Researcher: The surface this nanobody covers is mostly beta sheet, on the CRISPR-associated endoribonuclease Cas2 from Bacillota.

The target sequence is: MNVICVYDVDSAKCVKLMKVLRRYLFHVQDSVFQGVLTPKQFRVLQNELKELTSEKDSVIFYFTYNDKDLNTTSYGRAPEDRTIIM

The starting binder is: EVQLVESGGGLVQPGGSLRLSCTASGMDSDYYIFGWYRQAPGNQRELAATISSEGSTGYADSVKGRFTISRDKNTVYLQMNSLKPEDTAVYYCHLLLIFSLYSIEFYWGQGTQVTVSS

Modelled complex:
């Protein structure tokens, strides 16, 4: 499955969150990671990130099965309109 | 709508070179990431190289030093040198358009076959 993670988190959490993401996904720019995961890998990654996020953080996963139908799951604060991913 | 058209695949001997290209038509964002993915038979698709709208590049360890990604506006290129049989795969162009945290679009090319064989 294709997975894209975008996030806006407190700078104090950024290093820890990126360290977890690098075990599963490729860092492409700023706060954007992407790659291909098995369903099991994706579940593990989500659980690890849930433990790192609070209601003040924004973490969004976009994912597809078979390159179709974009699905989302998110943790923390709802992203703001026109927020530029850093 | 955005369409991705890939070209440049083919049959090449080990140690040879190929240059892939992918042109995005209908693209309407200044914040984007091009990627080249590849999938060998029986394997999971993997990300080989990326380039962002700001020019930041990334490479998988398996291709670093041999592949070079570049772009010219809405066209992305993958220069593949020192090709090995294990580079044999279908190569897919991928475009990620980012409008906000909540609003992204992605597009896949049809794939182009690269075969490295003597």
């Amino acid at each position: 499955m294709n997975v894209i993670c975008v996030y806006d988190v407190d700078s104090a959490k950024c290093v820890k969150l990126m360290k977890v993401l690098r075990r599963y996904l490729f860092h492409v720019q700023d706060s954007v990671f992407q790659g291909v995961l098995t369903p099991k890998q994706f579940r593990v990654l989500q659980n690890e990130l849930k433990e790192l996020t609070s209601e003040k953080d924004s973490v969004i996963f976009y994912f597809t099965y078979n390159d179709k139908d974009l699905n989302t799951t998110s943790y923390g604060r709802a992203p703001e309109d026109r927020t530029i991913i850093m | 709508e955005v369409q991705l058209v890939e070209s440049g695949g083919g049959l090449v001997q080990p140690g040879g070179s190929l240059r892939l290209s992918c042109t995005a038509s209908g693209m309407d964002s200044d914040y984007y990431i091009f990627g080249w993915y590849r999938q060998a038979p029986g394997n999971q698709r993997e990300l080989a190289a990326t380039i962002s709208s700001e020019g930041s590049t990334g490479y998988a360890d398996s291709v670093k030093g041999r592949f070079t990604i570049s772009r010219d506006k809405n066209t992305v290129y993958l220069q593949m040198n020192s090709l090995k049989p294990e580079d044999t795969a279908v190569y897919y162009c991928h475009l990620l358009l980012i409008f906000s945290l909540y609003s992204i679009e992605f597009y896949w090319g049809q794939g182009t076959q690269v075969t490295v064989s003597s």

How do they meet?

Modeller: CDR3 lies across the target's hydrophobic I4, V6, V32, I60 and Y62. CDR1 and CDR2 gather around target V28 and Q29, and the framework reaches target F26, V36 and D67. Numbering is sequential along each chain, with no antibody scheme. All structures and outcomes here are computed predictions, not assay results.

Researcher: Does I104W improve recognition of the target?

Modeller: No, predicted recognition worsens. I104 in CDR3 rests against target Y62. With tryptophan the binder has no reliable placement, so contacts cannot explain the loss, though the ring may be too bulky.

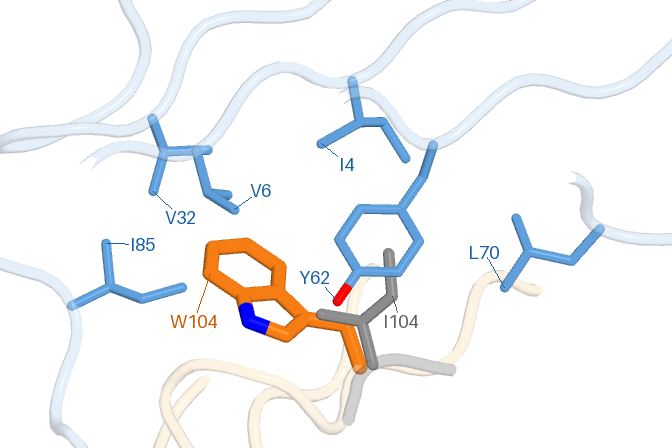
I104W overlaid on the earlier design's pose, with the old side chain gray, the new one orange and target residues, including Y62 and L70, blue. Here and below, any dashes link polar atoms that lie close in one sampled model; the description keeps to bonds found in a majority of the models.

Researcher: Would Y31N+F106L be a step backward?

Modeller: No, a predicted step forward, and this mutant becomes the current lead. In CDR1, a tyrosine that only grazes target Q29 gives way to an asparagine that hydrogen-bonds to it, although binder S52 loses its own bond there. In CDR3, L106 keeps target L70 and trades T64 and D67 for I4, a natural partner for leucine. Either mutation could be responsible.

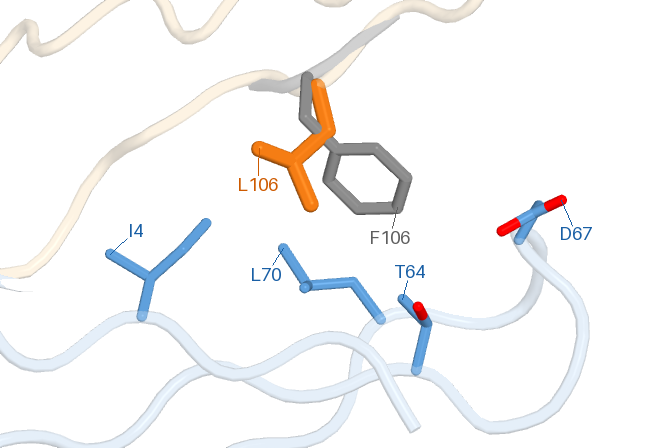
F106L with target I4, T64, D67 and L70.

Researcher: I33V: keep or toss?

Modeller: Keep; modelled binding improves, making this the current lead. The shorter CDR1 side chain still touches target V28 and Q29, while binder S53 gains a hydrogen bond to Q29 and binder E54 settles against it. Trimming a carbon may let CDR2 approach more closely.

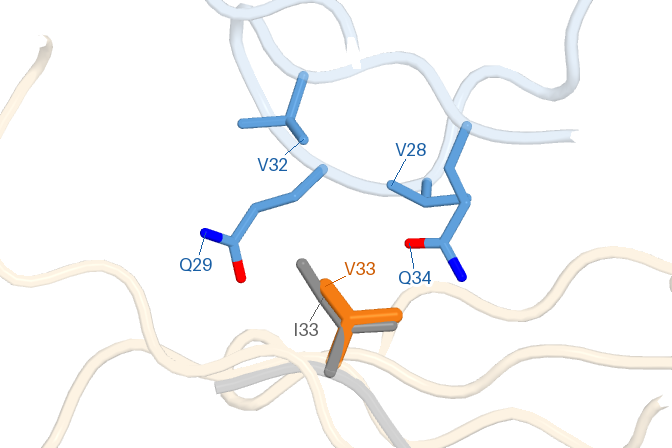
I33V with target V28, Q29, V32 and Q34.

Researcher: Does L101S raise, lower or preserve binding?

Modeller: It lowers predicted binding. L101 in CDR3 nestles against target V6, Y7 and I60. Serine keeps the backbone hydrogen bond with target Y62 but loses that packing, probably because it is too small and polar for the patch.

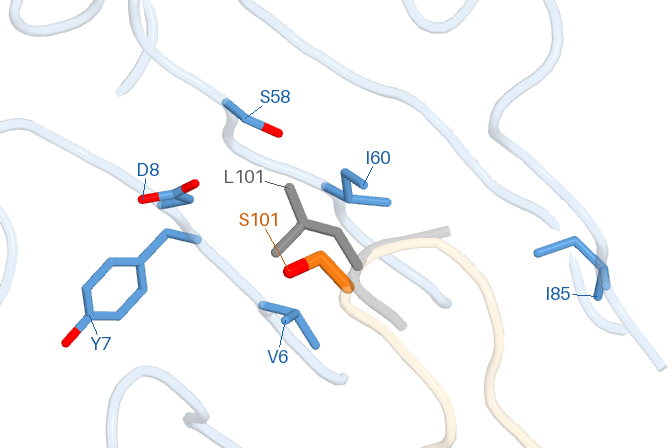
L101S with target V6, Y7 and I60.

Researcher: If the current lead acquires S56M+G58T+L101I, which way does binding move?

Modeller: Upward, by prediction, and all three are carried forward. In CDR2, M56 reaches target H27 and Q29, where serine only skims V28. T58 adds contact with target F26 and a hydrogen bond to the H27 backbone, where glycine offers nothing steady. I101 retains leucine's contacts and adds target D8 and S58. The individual contributions cannot be separated.

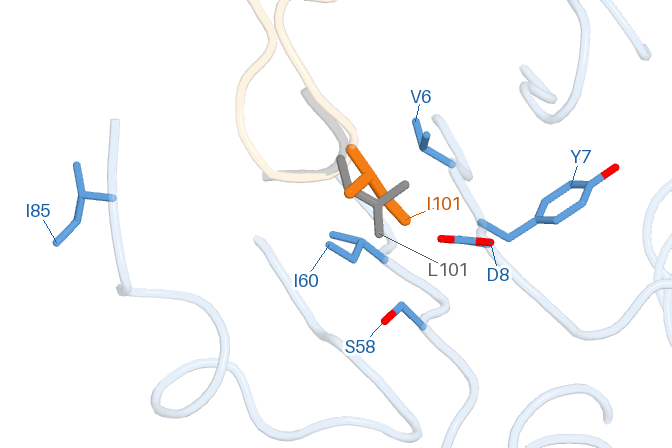
L101I with target V6, Y7, D8, S58 and I60.

Researcher: True or false: V33F+E54Y makes a weaker binder.

Modeller: True, it is predicted to be far weaker. In the current lead, V33 touches target V28 and E54 touches target Q29. The mutant cannot be placed with confidence, so crowding by the new rings is only a guess.

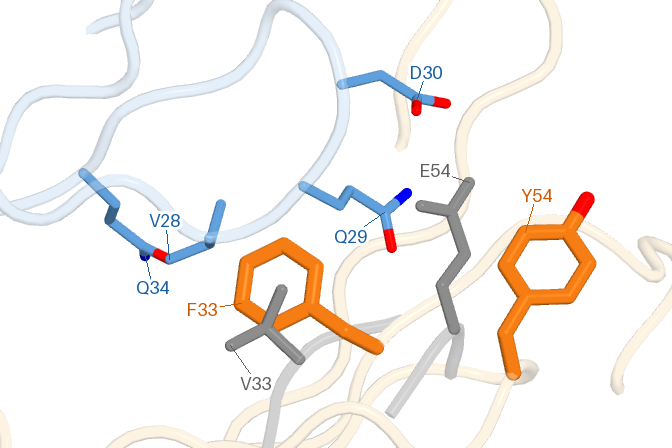
V33F+E54Y with target V28, Q29 and D30.

Researcher: Does I98H+S103G+L106F improve recognition?

Modeller: No, computed recognition worsens greatly. In CDR3, H98 still meets target V32 but is more polar, and G103 loses the backbone hydrogen bond with target Y62, perhaps through added flexibility. F106 touches more of the target than leucine does, yet binder S52 and S53 lose their bonds to target Q29. Wider contact at one position does not ensure a better interface.

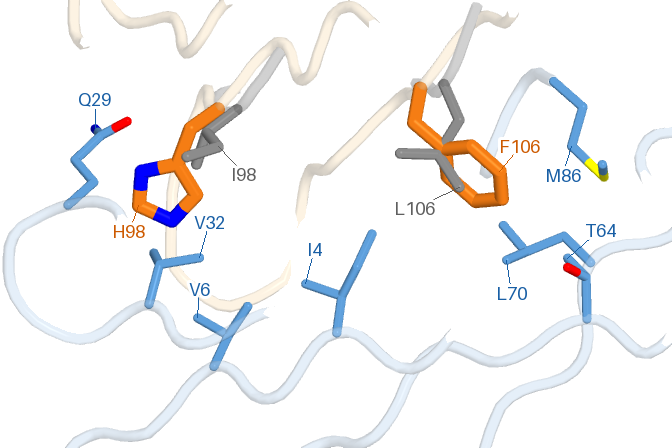
I98H+L106F with target I4, V32, T64 and L70.

Researcher: Would H94Y+I98L be a step backward?

Modeller: Yes, predicted binding worsens. At the base of CDR3, Y94 hydrogen-bonds to target Q34, which histidine hardly reaches, and L98 stays against target V32. However, binder Y37, T50 and L106 lose their packing against target V36, V28 and I4, respectively, which may outweigh the new bond.

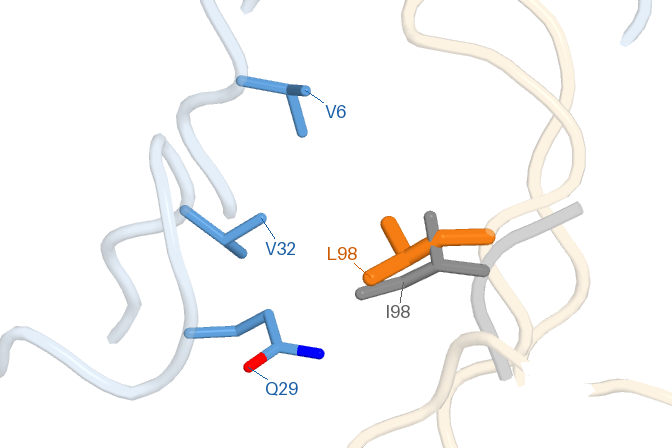
I98L with target V6, Q29 and V32.

Researcher: E54D: keep or toss?

Modeller: Either; expected binding is about the same, and the current lead keeps E54. Aspartate preserves the charge but largely withdraws from target Q29, suggesting that this CDR2 contact contributes little.

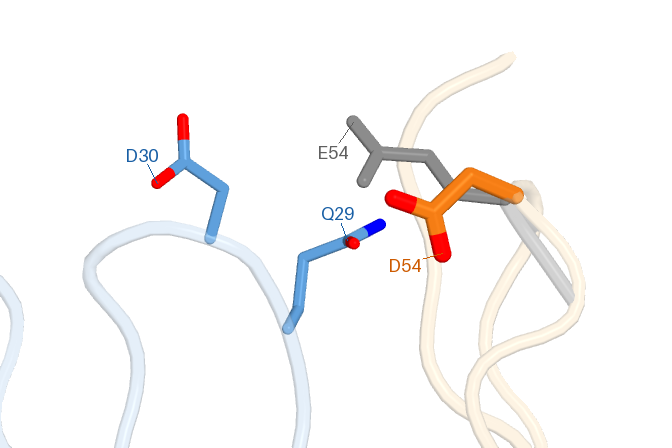
E54D with target Q29 and D30.

Researcher: Does Y102I raise, lower or preserve binding?

Modeller: It roughly preserves predicted binding, and Y102 stays. This CDR3 tyrosine hydrogen-bonds to target S58, lies against I60 and R82, and has a backbone bond with Y62. Isoleucine keeps only target R82 and adds P79, whose nonpolar ring may offer some compensation.

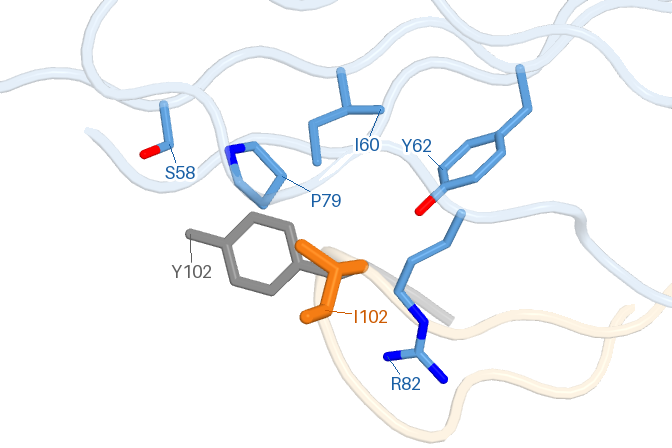
Y102I with target S58, I60, Y62, P79 and R82.

Researcher: Suppose the current lead acquires Y32R+H94Y. Where does binding go?

Modeller: Sharply downward, in the predictions. Y32 in CDR1 brushes target Q29, whereas arginine finds no stable partner. Y94 again bonds to target Q34, and binder L106 again leaves target I4, hinting that the tyrosine disturbs nearby packing. Binder S53 and E54 also let go of target Q29. Neither mutation can be blamed alone.

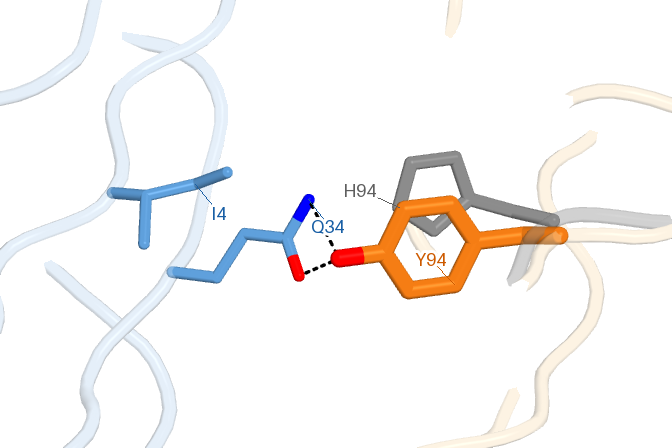
H94Y with target I4 and Q34.

Researcher: True or false: L96I weakens binding.

Modeller: True, modelled binding weakens. Both isomers touch target I4 from CDR3, but binder I104 loses target L70. Branching nearer the backbone may shift the loop.

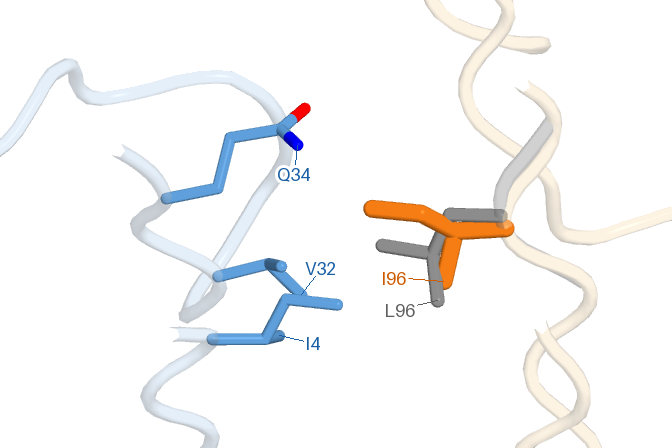
L96I with target I4, V32 and Q34.

Researcher: Does S53D+H94T+L96Y improve recognition?

Modeller: No, predicted recognition is far worse. These mutations replace the serine bonded to target Q29, the histidine near target Q34 and the leucine against target I4. No dependable binding arrangement emerges, so the cause remains unclear.

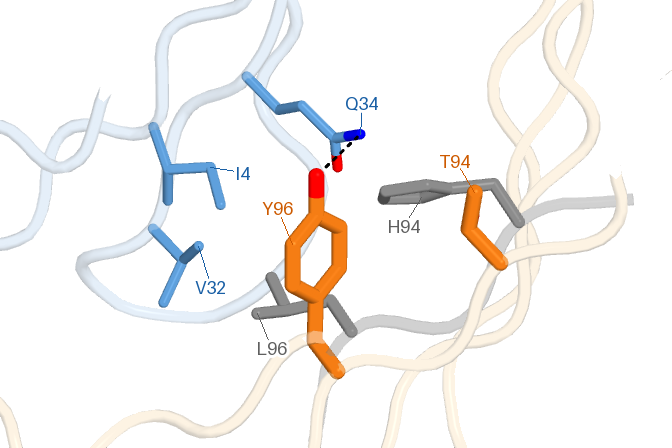
H94T+L96Y with target I4, V32 and Q34.

Researcher: Would S52V+L106V be a step backward?

Modeller: Yes, a large one in computed binding. V52 lacks the hydroxyl that bonds to target Q29, and neighbouring binder S53 and E54 lose their hold too. V106 scarcely reaches target I4, presumably being too short. Both polar and hydrophobic contacts suffer.

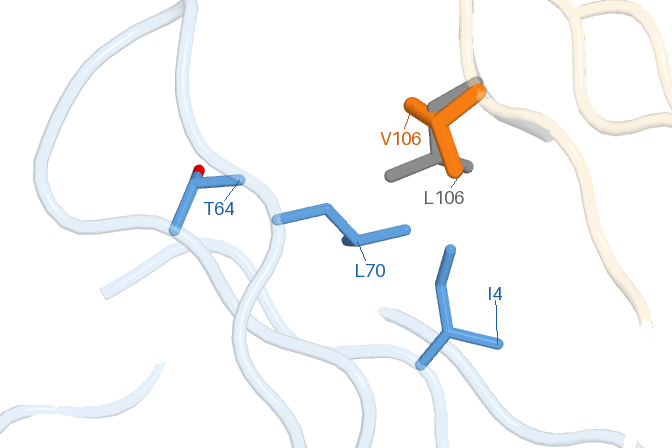
L106V with target I4, T64 and L70.

Researcher: L96F: keep or toss?

Modeller: Toss; predicted binding worsens. The ring keeps target I4 and spreads onto V28, V32 and Q34, but binder I98 loses target V32. Together with L96I, this suggests that leucine's shape fits without displacing its neighbours.

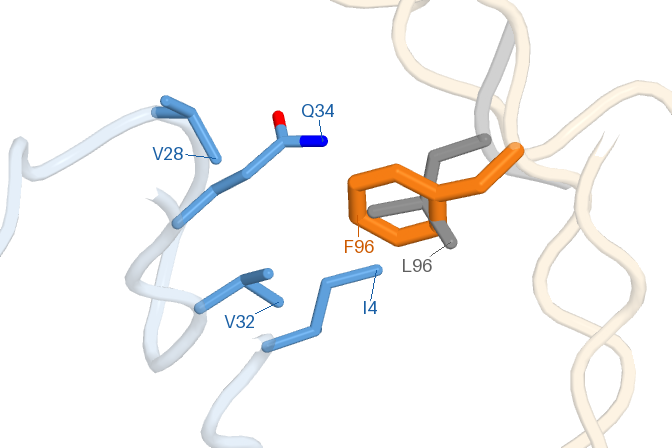
L96F with target I4, V28, V32 and Q34.

Researcher: Does S53F+L96F+Y102F raise, lower or preserve binding?

Modeller: It greatly lowers expected binding. Without their hydroxyls, positions 53 and 102 lose hydrogen bonds to target Q29 and S58, respectively. L96F is already unfavorable alone, and binder I98 again loses target V32. The missing bonds may deepen that loss.

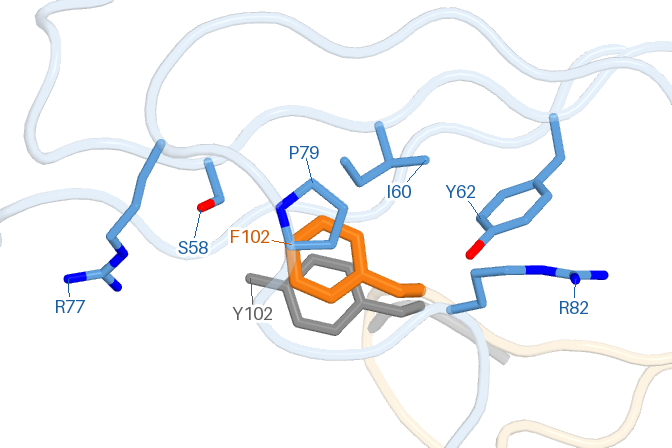
Y102F with target S58, I60, Y62 and P79.

Researcher: If the current lead acquires T50G, which way does binding move?

Modeller: Steeply downward, as modelled. T50 in CDR2 sits against target V28, and glycine has no side chain to fill that space. Binder Y37 and Q44 also lose target V36, and binder S52 loses its bond to target Q29, so threonine may help seat this whole face.

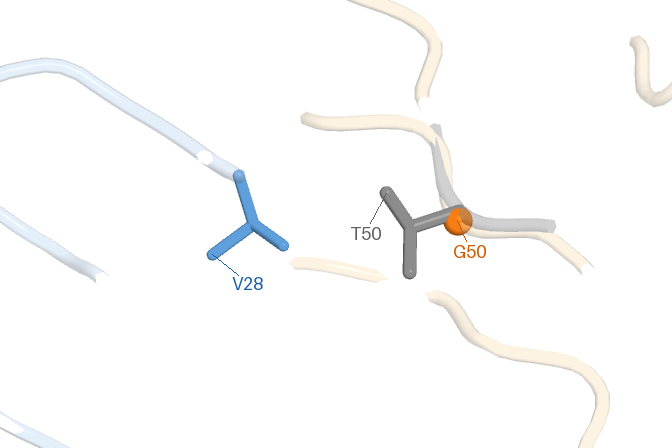
T50G with target V28.

Researcher: True or false: S53G+Y59W+I104M makes a weaker binder.

Modeller: True, much weaker by prediction. G53 gives up the hydrogen bond to target Q29, while W59, like tyrosine, only skims target F26. M104 keeps target Y62 but swaps L70 for V6. Binder T50 and L106 also lose target V28 and I4, and no single mutation can be assigned the loss.

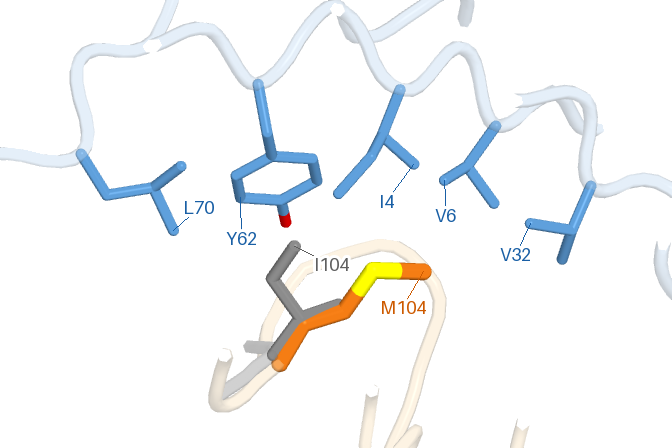
I104M with target V6, Y62 and L70.

Researcher: Which design is best overall?

Modeller: The one carrying Y31N+I33V+S56M+G58T+L101I+F106L. It is predicted to bind far better than the start, with a confidently modelled interface.

Its sequence is: EVQLVESGGGLVQPGGSLRLSCTASGMDSDNYVFGWYRQAPGNQRELAATISSEGMTTYADSVKGRFTISRDKNTVYLQMNSLKPEDTAVYYCHLLLIFSIYSIELYWGQGTQVTVSS

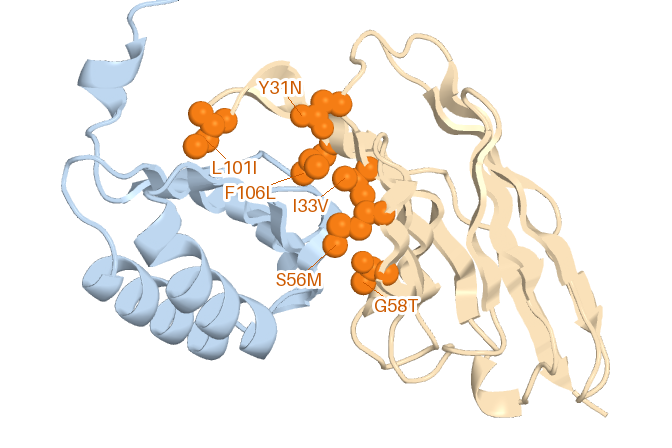
The whole final complex, with the target pale blue, the binder pale orange and side chains that differ from the start as orange spheres.

Researcher: What does this target want from a binder?

Modeller: Over its hydrophobic strands, the predictions favor well-fitted aliphatic side chains: L96 and L106 against target I4, I98 against target V32, I101 against target V6 and I60, and I104 against target Y62 and L70. Around target Q29 they favor small hydrogen-bonding residues, N31, S52 and S53, though that evidence comes from combined mutations. Compact V33 and T50 cover target V28, while M56 and T58 extend the interface to target H27 and F26. The unmutated framework supplies Y37 against target Q34 and V36, and R45 and W108 against target D67.

Binder positions 54 and 102 tolerate aspartate and isoleucine, respectively. The predictions disfavor stripping the side chain at 50, placing a small polar residue at 101, and adding aromatic bulk at 96 or 104. They also discourage gaining a contact at the expense of the surrounding packing or the hydrogen bonds to target Q29.